Interviewer: The target is a STAS/SEC14 domain-containing protein from Sphingomonadales: MEQLERTQEIRTDRAHSELHFTIGGFWTLETMRKFLDELAKAATPFIKARETFSALGDLRHFVPQDRETADAIRQSLLLAQTNGLTRFAVVSESSLVRMQYRRITSGLDVEFFDTPSDAEEWLRTARAP

The starting minibinder is: MPSSEEREEAKEVGRALLRRYARARREGDEEAASYFLEAAFYILSEEGGISEEEVLEIYEEAQ

Modelled complex:
Amino acid sequence: MEQLERTQEIRTDRAHSELHFTIGGFWTLETMRKFLDELAKAATPFIKARETFSALGDLRHFVPQDRETADAIRQSLLLAQTNGLTRFAVVSESSLVRMQYRRITSGLDVEFFDTPSDAEEWLRTARAP
Amino acid sequence: MPSSEEREEAKEVGRALLRRYARARREGDEEAASYFLEAAFYILSEEGGISEEEVLEIYEEAQ
């Protein structure tokens, strides 16, 4: 798969109140906004039930995005926080992706992991009251 | 300030974007070419902290 080829997947786990997604490659603002809309739709069951939820983002094939795309991701995360997002686990081994995502996620309860299994374990660890 | 590792990752991504730029130019897709060029320069300079002089060298190497 080419390094910049766009990939995406969304999955929910209602038993653990988790929203899982995978994104890879390089995006445009338009394509990212379309994906973020689909991701928000996937969170609707939690929001309508007034339940908090966590998220796991598998970014192992993601590369840094341009400024406007990164800003759109941050705005989506801030809205998700107001709608019940508590923890966000990010899976990436790339120092550059992690650097950009630390800025994107500044002020949120976010942690970075090398593998999805470590991320899932953290999301499911007993939560602070 | 990006580390040396972060700078090298930015160069890798920037070169990939410049290859897409070159392909778009060859195909006559002006809109895509402009987009990939702007993105490459942003990734190299803003995310990678690469100097303007080195960014131009990388651009020229990709021609």

Designer: All structures and binding changes here are computed predictions, not experimental observations.

Interviewer: With Val13→Tyr, Ala16→Phe and Tyr35→Asp, does the binder become less sticky toward the target?

Designer: Yes, it is predicted to be less sticky. In the binder's first helix, Val13 rests on target Val63 and Ala16 on target Leu4. In its second, Tyr35 lies against target Phe26 and Thr28 and hydrogen-bonds to the backbone of Trp27. The mutant sits differently, and none of its new residues holds a contact. Crowding from the added rings, or a charge beside Phe26, could be responsible. The starting design remains the incumbent.

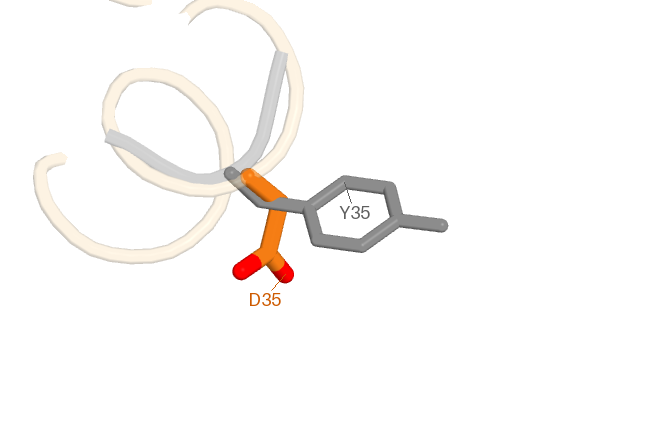
Tyr35→Asp with the old binder overlaid on the mutant's pose, the old side chain gray and the new orange; target residues, otherwise blue, are too distant to draw. Here and below, any dashes link polar atoms that lie close in one sampled model; some don't hold up in repeat predictions, and the text doesn't count them.

Interviewer: What would you anticipate from Glu6→Asp, Val13→Ile and Tyr35→Phe?

Designer: A predicted improvement. On the first helix, Asp6 trades packing against target Ser95 and Met99 for a hydrogen bond to Ser95, still touching Leu96. Ile13 stays on target Val63, and Phe35 keeps target Phe26 and Thr28 without the Trp27 bond. Binder Glu5 lets go of target Ser95, and binder Glu9 loses its bond to that residue's backbone. These exchanges don't clearly explain the gain, but all three edits enter the incumbent.

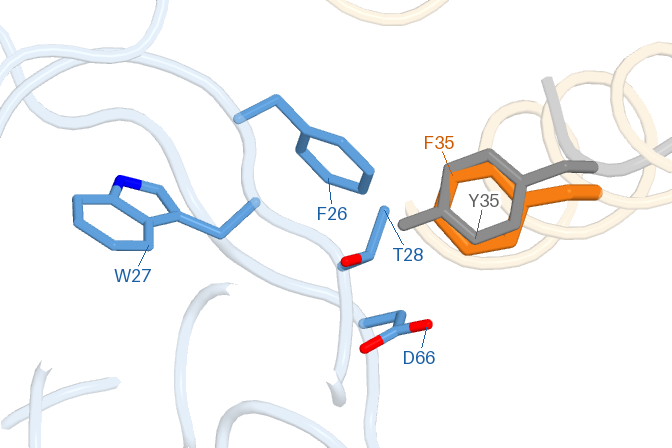
Tyr35→Phe beside target Phe26, Trp27, Thr28 and Asp66.

Interviewer: Can I order Ile13→Thr with Tyr42→Ser without worrying about losing binding?

Designer: No, predicted binding drops sharply. Ile13 covers target Val63, while Tyr42, on the second helix, leans on target Asp66 and Arg67. Both replacements lose touch as the binder shifts, perhaps because small polar side chains offer too little packing surface.

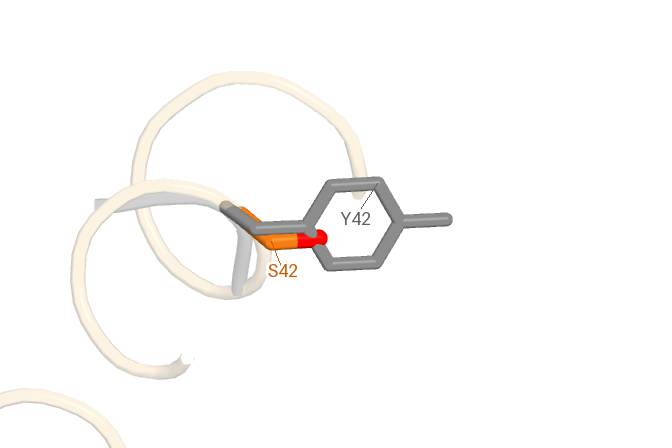
Tyr42→Ser, with the old binder overlaid on the mutant's pose.

Interviewer: Estimate whether Glu12→Arg with Tyr42→Phe improves, impairs or maintains binding.

Designer: It likely maintains predicted binding, so the incumbent stays. Position 12, on the first helix, only grazes target Gln3 with either charge. Phe42 meets target Asp66 and Arg67 as tyrosine does, suggesting the hydroxyl is dispensable. Binder Glu47 loses its hydrogen bond to target Gln100 at no evident net cost.

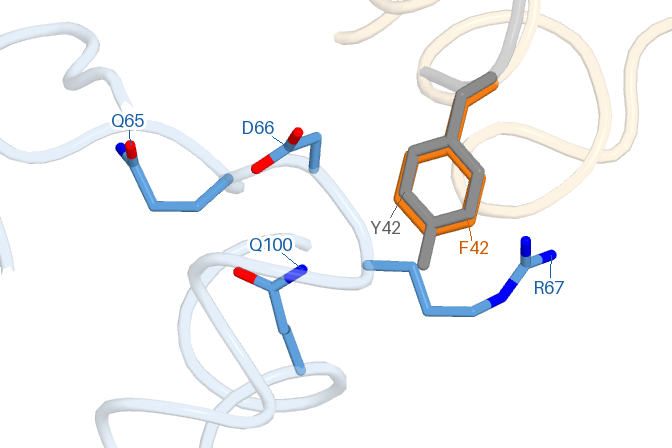
Tyr42→Phe beside target Gln65, Asp66, Arg67 and Gln100.

Interviewer: Do Leu17→Val, Ile43→Leu and Glu47→Ser favour binding or disfavour it?

Designer: They are predicted to disfavour it. Leu17, on the first helix, touches target Leu4 and Phe26. On the second, Ile43 meets target Phe26 and Pro64, while Glu47 hydrogen-bonds to target Gln100 and forms a salt bridge with Arg103. All of this disappears in a different pose. Nonpolar fit and charge pairing change together, so I can't separate their effects.

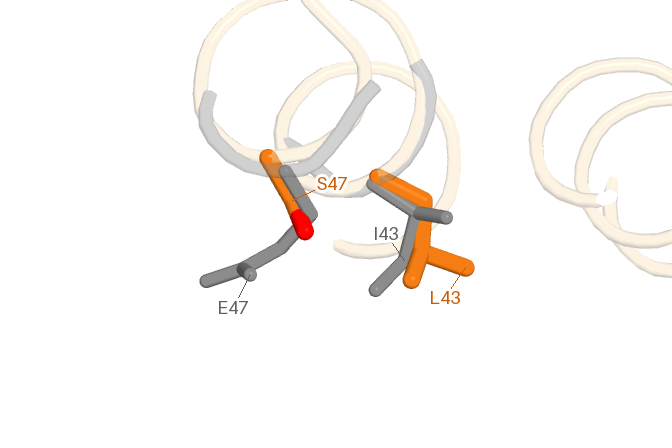
Glu47→Ser and Ile43→Leu, with the old binder overlaid on the mutant's pose.

Interviewer: With Glu12→Asp and Ala39→Lys, does the binder become less sticky?

Designer: Yes, less sticky in the model. The binder repositions, losing both Glu12's faint touch on target Gln3 and the contact between second-helix Ala39 and target Phe26. A long, charged lysine plausibly fits badly where a methyl group meets an aromatic ring, though it isn't tested alone.

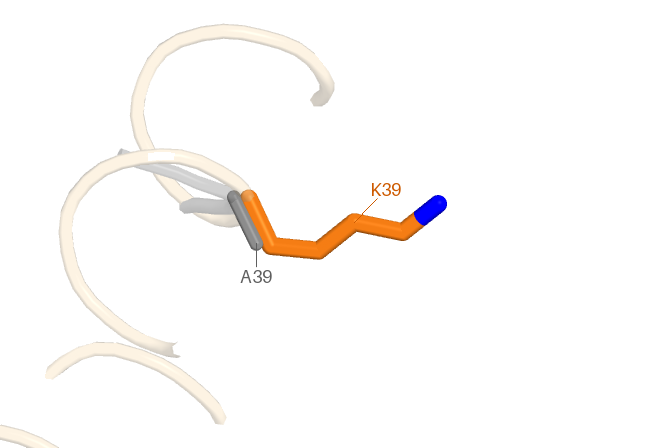
Ala39→Lys, with the old binder overlaid on the mutant's pose.

Interviewer: What outcome would you anticipate for Glu12→Leu, Phe35→Trp and Tyr42→Glu?

Designer: A large predicted decline. The pose changes, and the edited positions leave their target partners: Gln3 for 12, Phe26 and Thr28 for 35, Asp66 and Arg67 for 42. Tryptophan may be too bulky, and glutamate replaces a ring with negative charge near the target's aspartate.

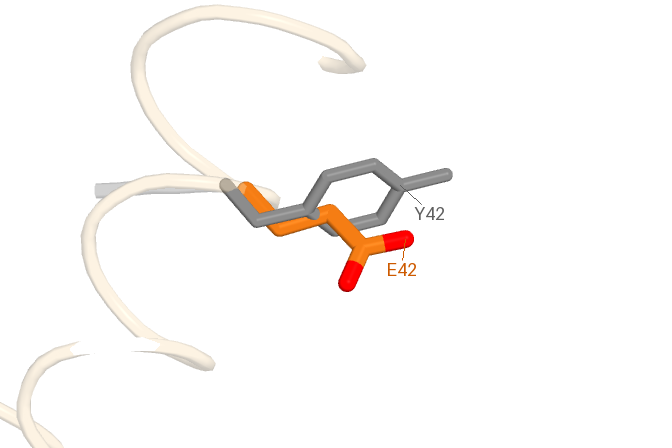
Tyr42→Glu, with the old binder overlaid on the mutant's pose.

Interviewer: Can I order Glu9→Thr, Glu12→Val and Glu47→Val without risking binding?

Designer: No, binding is expected to fall steeply. On the first helix, Thr9 keeps target Leu96 but lacks glutamate's hydrogen bond to Ser94. Val12 still just brushes target Gln3. Val47 settles against target Pro64 and Leu96, giving up the Gln100 bond and the Arg103 salt bridge. The new nonpolar contacts may be a poor substitute for those polar partners.

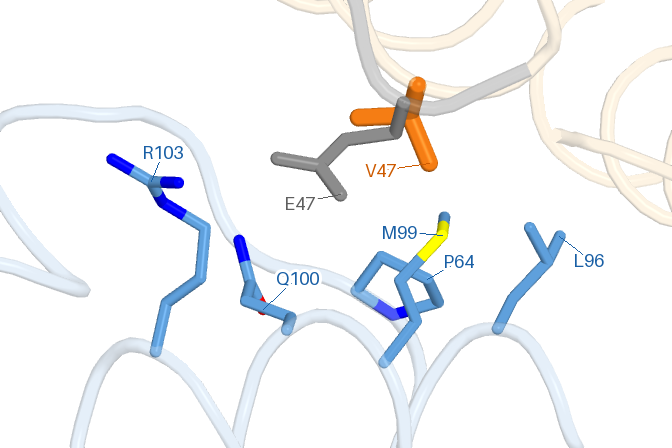
Glu47→Val among target Pro64, Leu96, Met99, Gln100 and Arg103.

Interviewer: Would you estimate that Asp6→Leu with Ala16→Ile improves, impairs or maintains binding?

Designer: It likely impairs modelled binding. The binder moves, and position 6 leaves target Ser95 and Leu96 while position 16 leaves target Leu4. Leucine's side chain cannot make aspartate's hydrogen bond, and isoleucine may need more room than alanine's site allows.

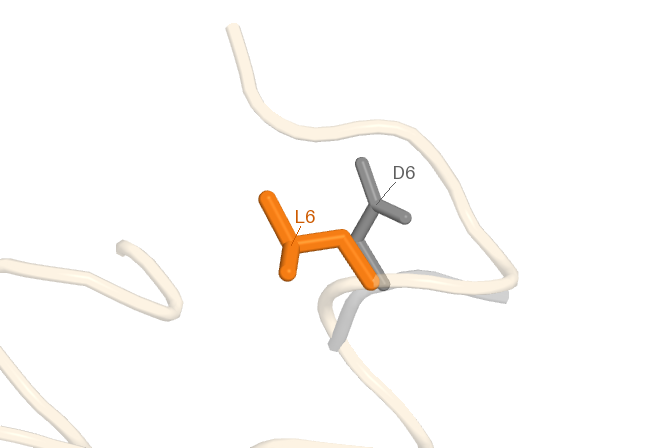
Asp6→Leu, with the old binder overlaid on the mutant's pose.

Interviewer: Do Asp6→Gly, Ala16→Ile and Leu17→Asn favour binding or disfavour it?

Designer: They disfavour it, by prediction. In the altered pose, these positions no longer hold target Ser95, Leu96, Leu4 or Phe26. Glycine may loosen the helix, isoleucine may again crowd, and asparagine brings a polar group to a greasy patch.

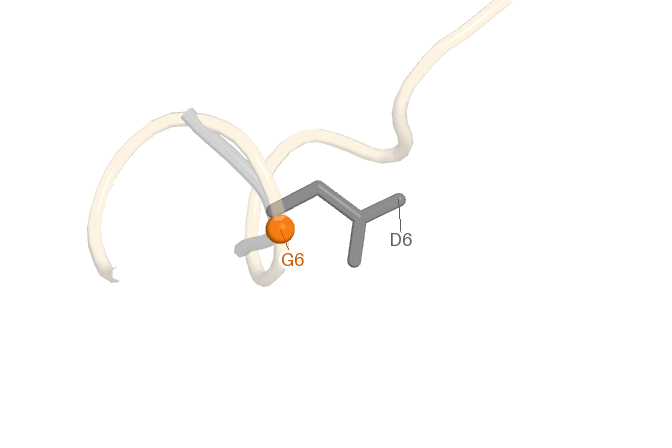
Asp6→Gly, with the old binder overlaid on the mutant's pose.

Interviewer: Does the mutant with Glu9→Asn and Phe35→Asp become less sticky?

Designer: Yes, it is predicted to be far less sticky. In the incumbent, Glu9 engages target Ser94 and Leu96, and Phe35 covers target Phe26 and Thr28. The mutant can't be placed reliably, so its contacts are unknown. Both mutants with Asp35 fare poorly, hinting that a charge suits this surface less than a ring does.

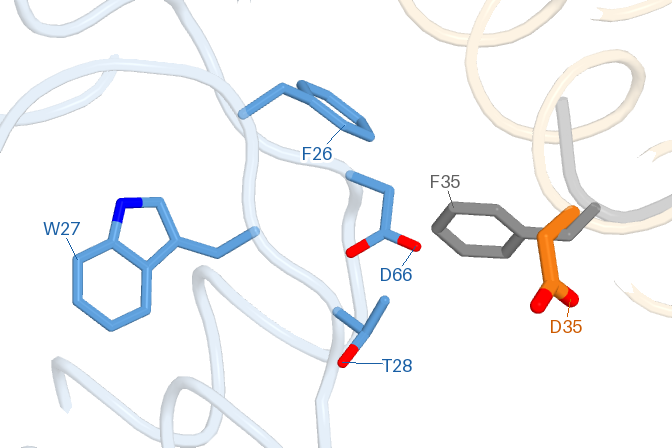
Phe35→Asp overlaid on the incumbent's pose, beside target Phe26, Trp27, Thr28 and Asp66.

Interviewer: What would you anticipate from Ser3→Thr, Asp6→Glu and Ile13→Val?

Designer: Essentially no predicted change, and the edits aren't kept. Position 3, in a binder loop, has no lasting contact either way. Glu6 rests on target Ser95 and Leu96 without aspartate's hydrogen bond, and Val13 still reaches target Val63. New hydrogen bonds, from binder Glu5 to target Ser95 and binder Glu9 to the target's Leu96 backbone, may compensate.

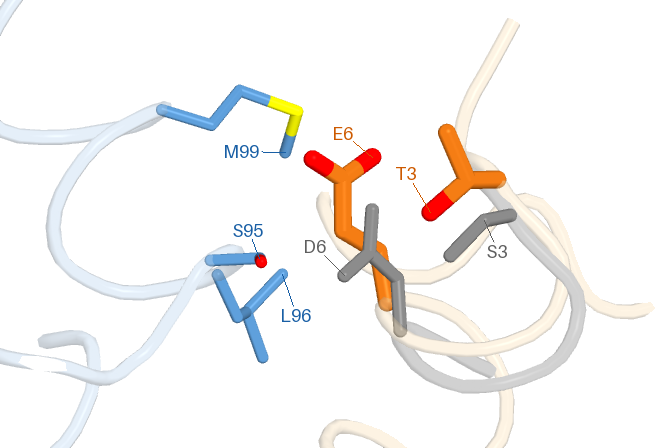
Asp6→Glu and Ser3→Thr, with target Ser95, Leu96 and Met99.

Interviewer: Can I order Ile13→Phe, Tyr42→Phe and Glu47→Ile without fear of losing binding?

Designer: No, a large drop is predicted. No dependable pose emerges, so I can't say what becomes of the contacts with target Val63, Asp66, Arg67 or Gln100. Since Phe42 is tolerated earlier, I suspect the bulk at 13, or isoleucine's inability to pair with the charge of target Arg103.

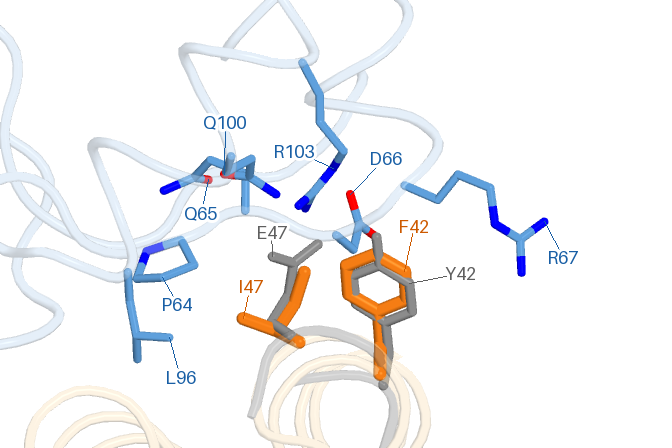
Glu47→Ile and Tyr42→Phe overlaid on the incumbent's pose, near target Pro64, Asp66, Arg67, Gln100 and Arg103.

Interviewer: Estimate whether Ala16→Tyr, Ile43→Leu and Glu47→Gln improve, impair or maintain binding.

Designer: They likely impair predicted binding. The binder docks differently, with position 16 off target Leu4, 43 off target Phe26 and Pro64, and 47 off target Gln100 and Arg103. Tyrosine adds bulk, leucine moves a branch and glutamine removes a charge, and any of these could contribute.

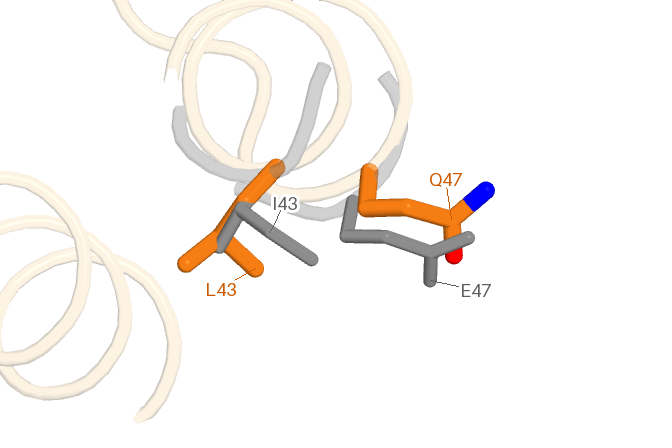
Glu47→Gln and Ile43→Leu, with the old binder overlaid on the mutant's pose.

Interviewer: Does Leu17→Met with Ala39→Ile favour binding or disfavour it?

Designer: It strongly disfavours it in the model. Leu17 and Ala39 approach target Phe26 from different helices, with Leu17 also touching target Leu4. A longer chain at one and a bulkier one at the other might overfill that space, but the mutant's placement is too uncertain to show it.

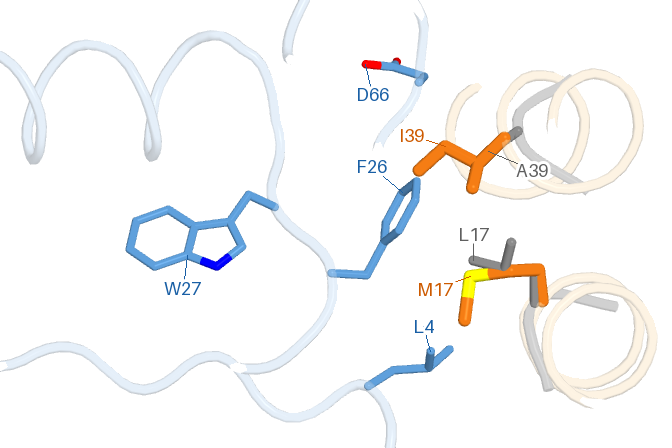
Leu17→Met and Ala39→Ile overlaid on the incumbent's pose, beside target Leu4, Phe26, Trp27 and Asp66.

Interviewer: With Ile13→Val and Arg20→Ala, is the binder less sticky?

Designer: Yes, much less by prediction, and no trustworthy pose is available. In the incumbent, Ile13 meets target Val63 and first-helix Arg20 lies against target Leu4. Valine at 13 is tolerated elsewhere, so losing arginine's long side chain seems the likelier cause.

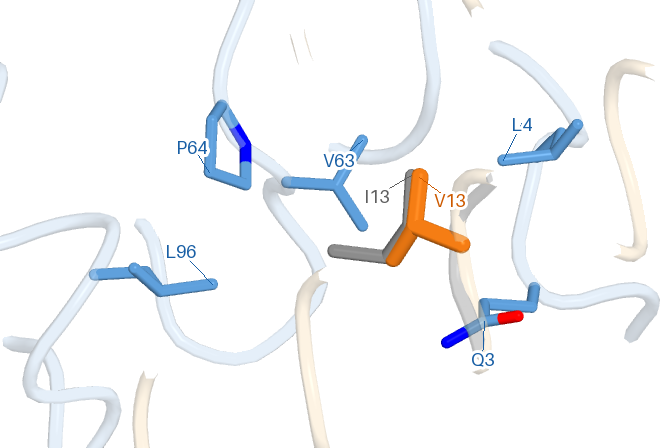
Ile13→Val overlaid on the incumbent's pose, near target Gln3, Leu4, Val63, Pro64 and Leu96.

Interviewer: What outcome would you anticipate for Glu9→Gln with Leu17→Ile?

Designer: A large predicted improvement, and both edits join the incumbent. Gln9 keeps target Leu96 but drops the Ser94 hydrogen bond, while Ile17 keeps target Phe26 but leaves Leu4. The gains lie elsewhere: binder Arg20 hydrogen-bonds to the target's Leu4 backbone, binder Phe35 reaches target Asp66, and binder Phe36 meets target Phe26. The helices may be seating more snugly, though neither edit can be credited alone.

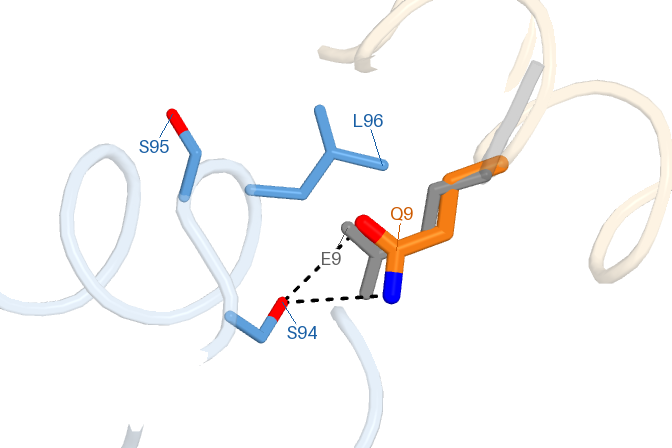
Glu9→Gln beside target Ser94, Ser95 and Leu96.

Interviewer: Can I order Ser3→Thr, Tyr42→Phe and Gly48→Phe without worrying about binding?

Designer: Yes, predicted binding holds steady. Position 3 remains unengaged, and Phe42 preserves the contacts with target Asp66 and Arg67. On the second helix, Phe48 reaches target Pro64, Leu96 and Met99, where glycine has no stable contact, and binder Glu46 gains a salt bridge to target Arg67. The contacts don't explain why this brings no benefit. The incumbent stays.

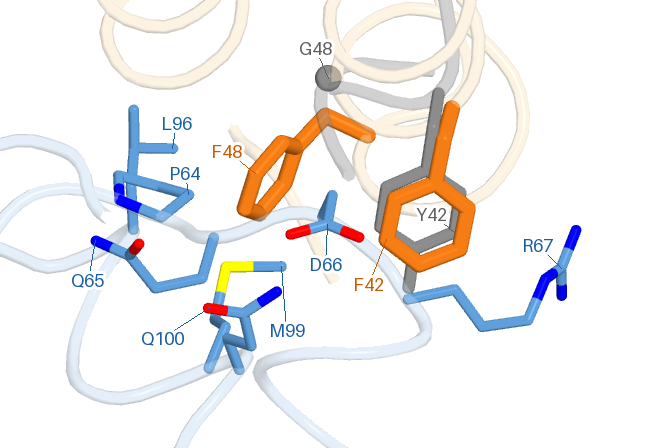
Tyr42→Phe and Gly48→Phe near target Pro64, Asp66, Arg67, Leu96 and Met99.

Interviewer: Estimate whether Gln9→His with Tyr42→Phe improves, impairs or maintains binding.

Designer: It likely impairs computed binding. His9 still touches target Leu96, and Phe42 still touches target Asp66 and Arg67, so the contacts offer no explanation. Phe42 appears in mutants that hold level, which points tentatively to histidine.

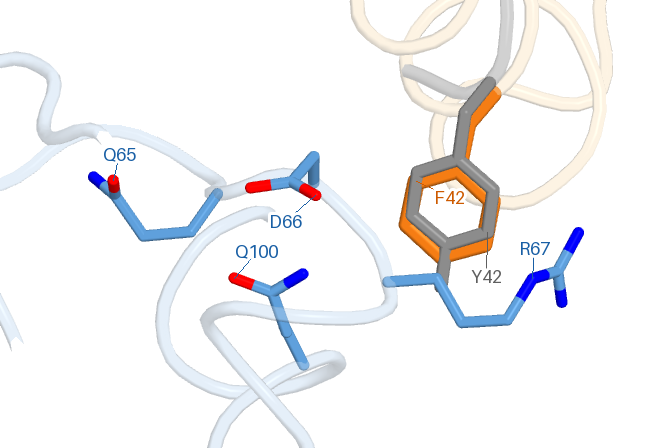
Tyr42→Phe with target Gln65, Asp66, Arg67 and Gln100.

Interviewer: Which design comes out best overall?

Designer: The incumbent carrying Glu6→Asp, Glu9→Gln, Val13→Ile, Leu17→Ile and Tyr35→Phe. It has a confidently modelled interface and is predicted to bind far better than the start. Its sequence is: MPSSEDREQAKEIGRAILRRYARARREGDEEAASFFLEAAFYILSEEGGISEEEVLEIYEEAQ

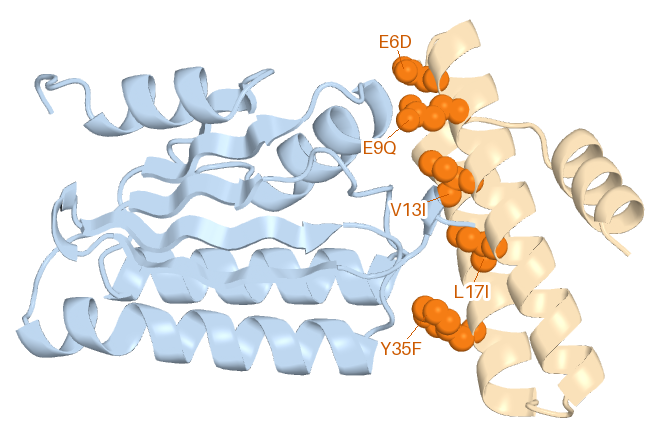
The whole final complex, with the target pale blue, the binder pale orange and side chains that differ from the start as orange spheres.

Interviewer: What does this target want from a binder?

Designer: The predictions favour a close nonpolar fit around target Phe26, supplied by binder Ile17, Phe35, Phe36, Ala39 and Ile43. They favour isoleucine or valine at 13 against target Val63, a small Ala16 and a long Arg20 against target Leu4, and an aromatic ring at 42 over target Asp66 and Arg67.

Along the target helix spanning Ser95 to Arg103, they lean toward polar binder residues: Asp6 bonding to Ser95, Gln9 resting on Leu96, and a negatively charged Glu47 pairing with Gln100 and Arg103.

Because the edits come in groups, rules for single positions remain inferences. Still, the predictions favour avoiding rings at binder position 13, bulk at 16 and 39, acidic residues at 35 and 42, a shortened side chain at 20 and loss of the charge at 47.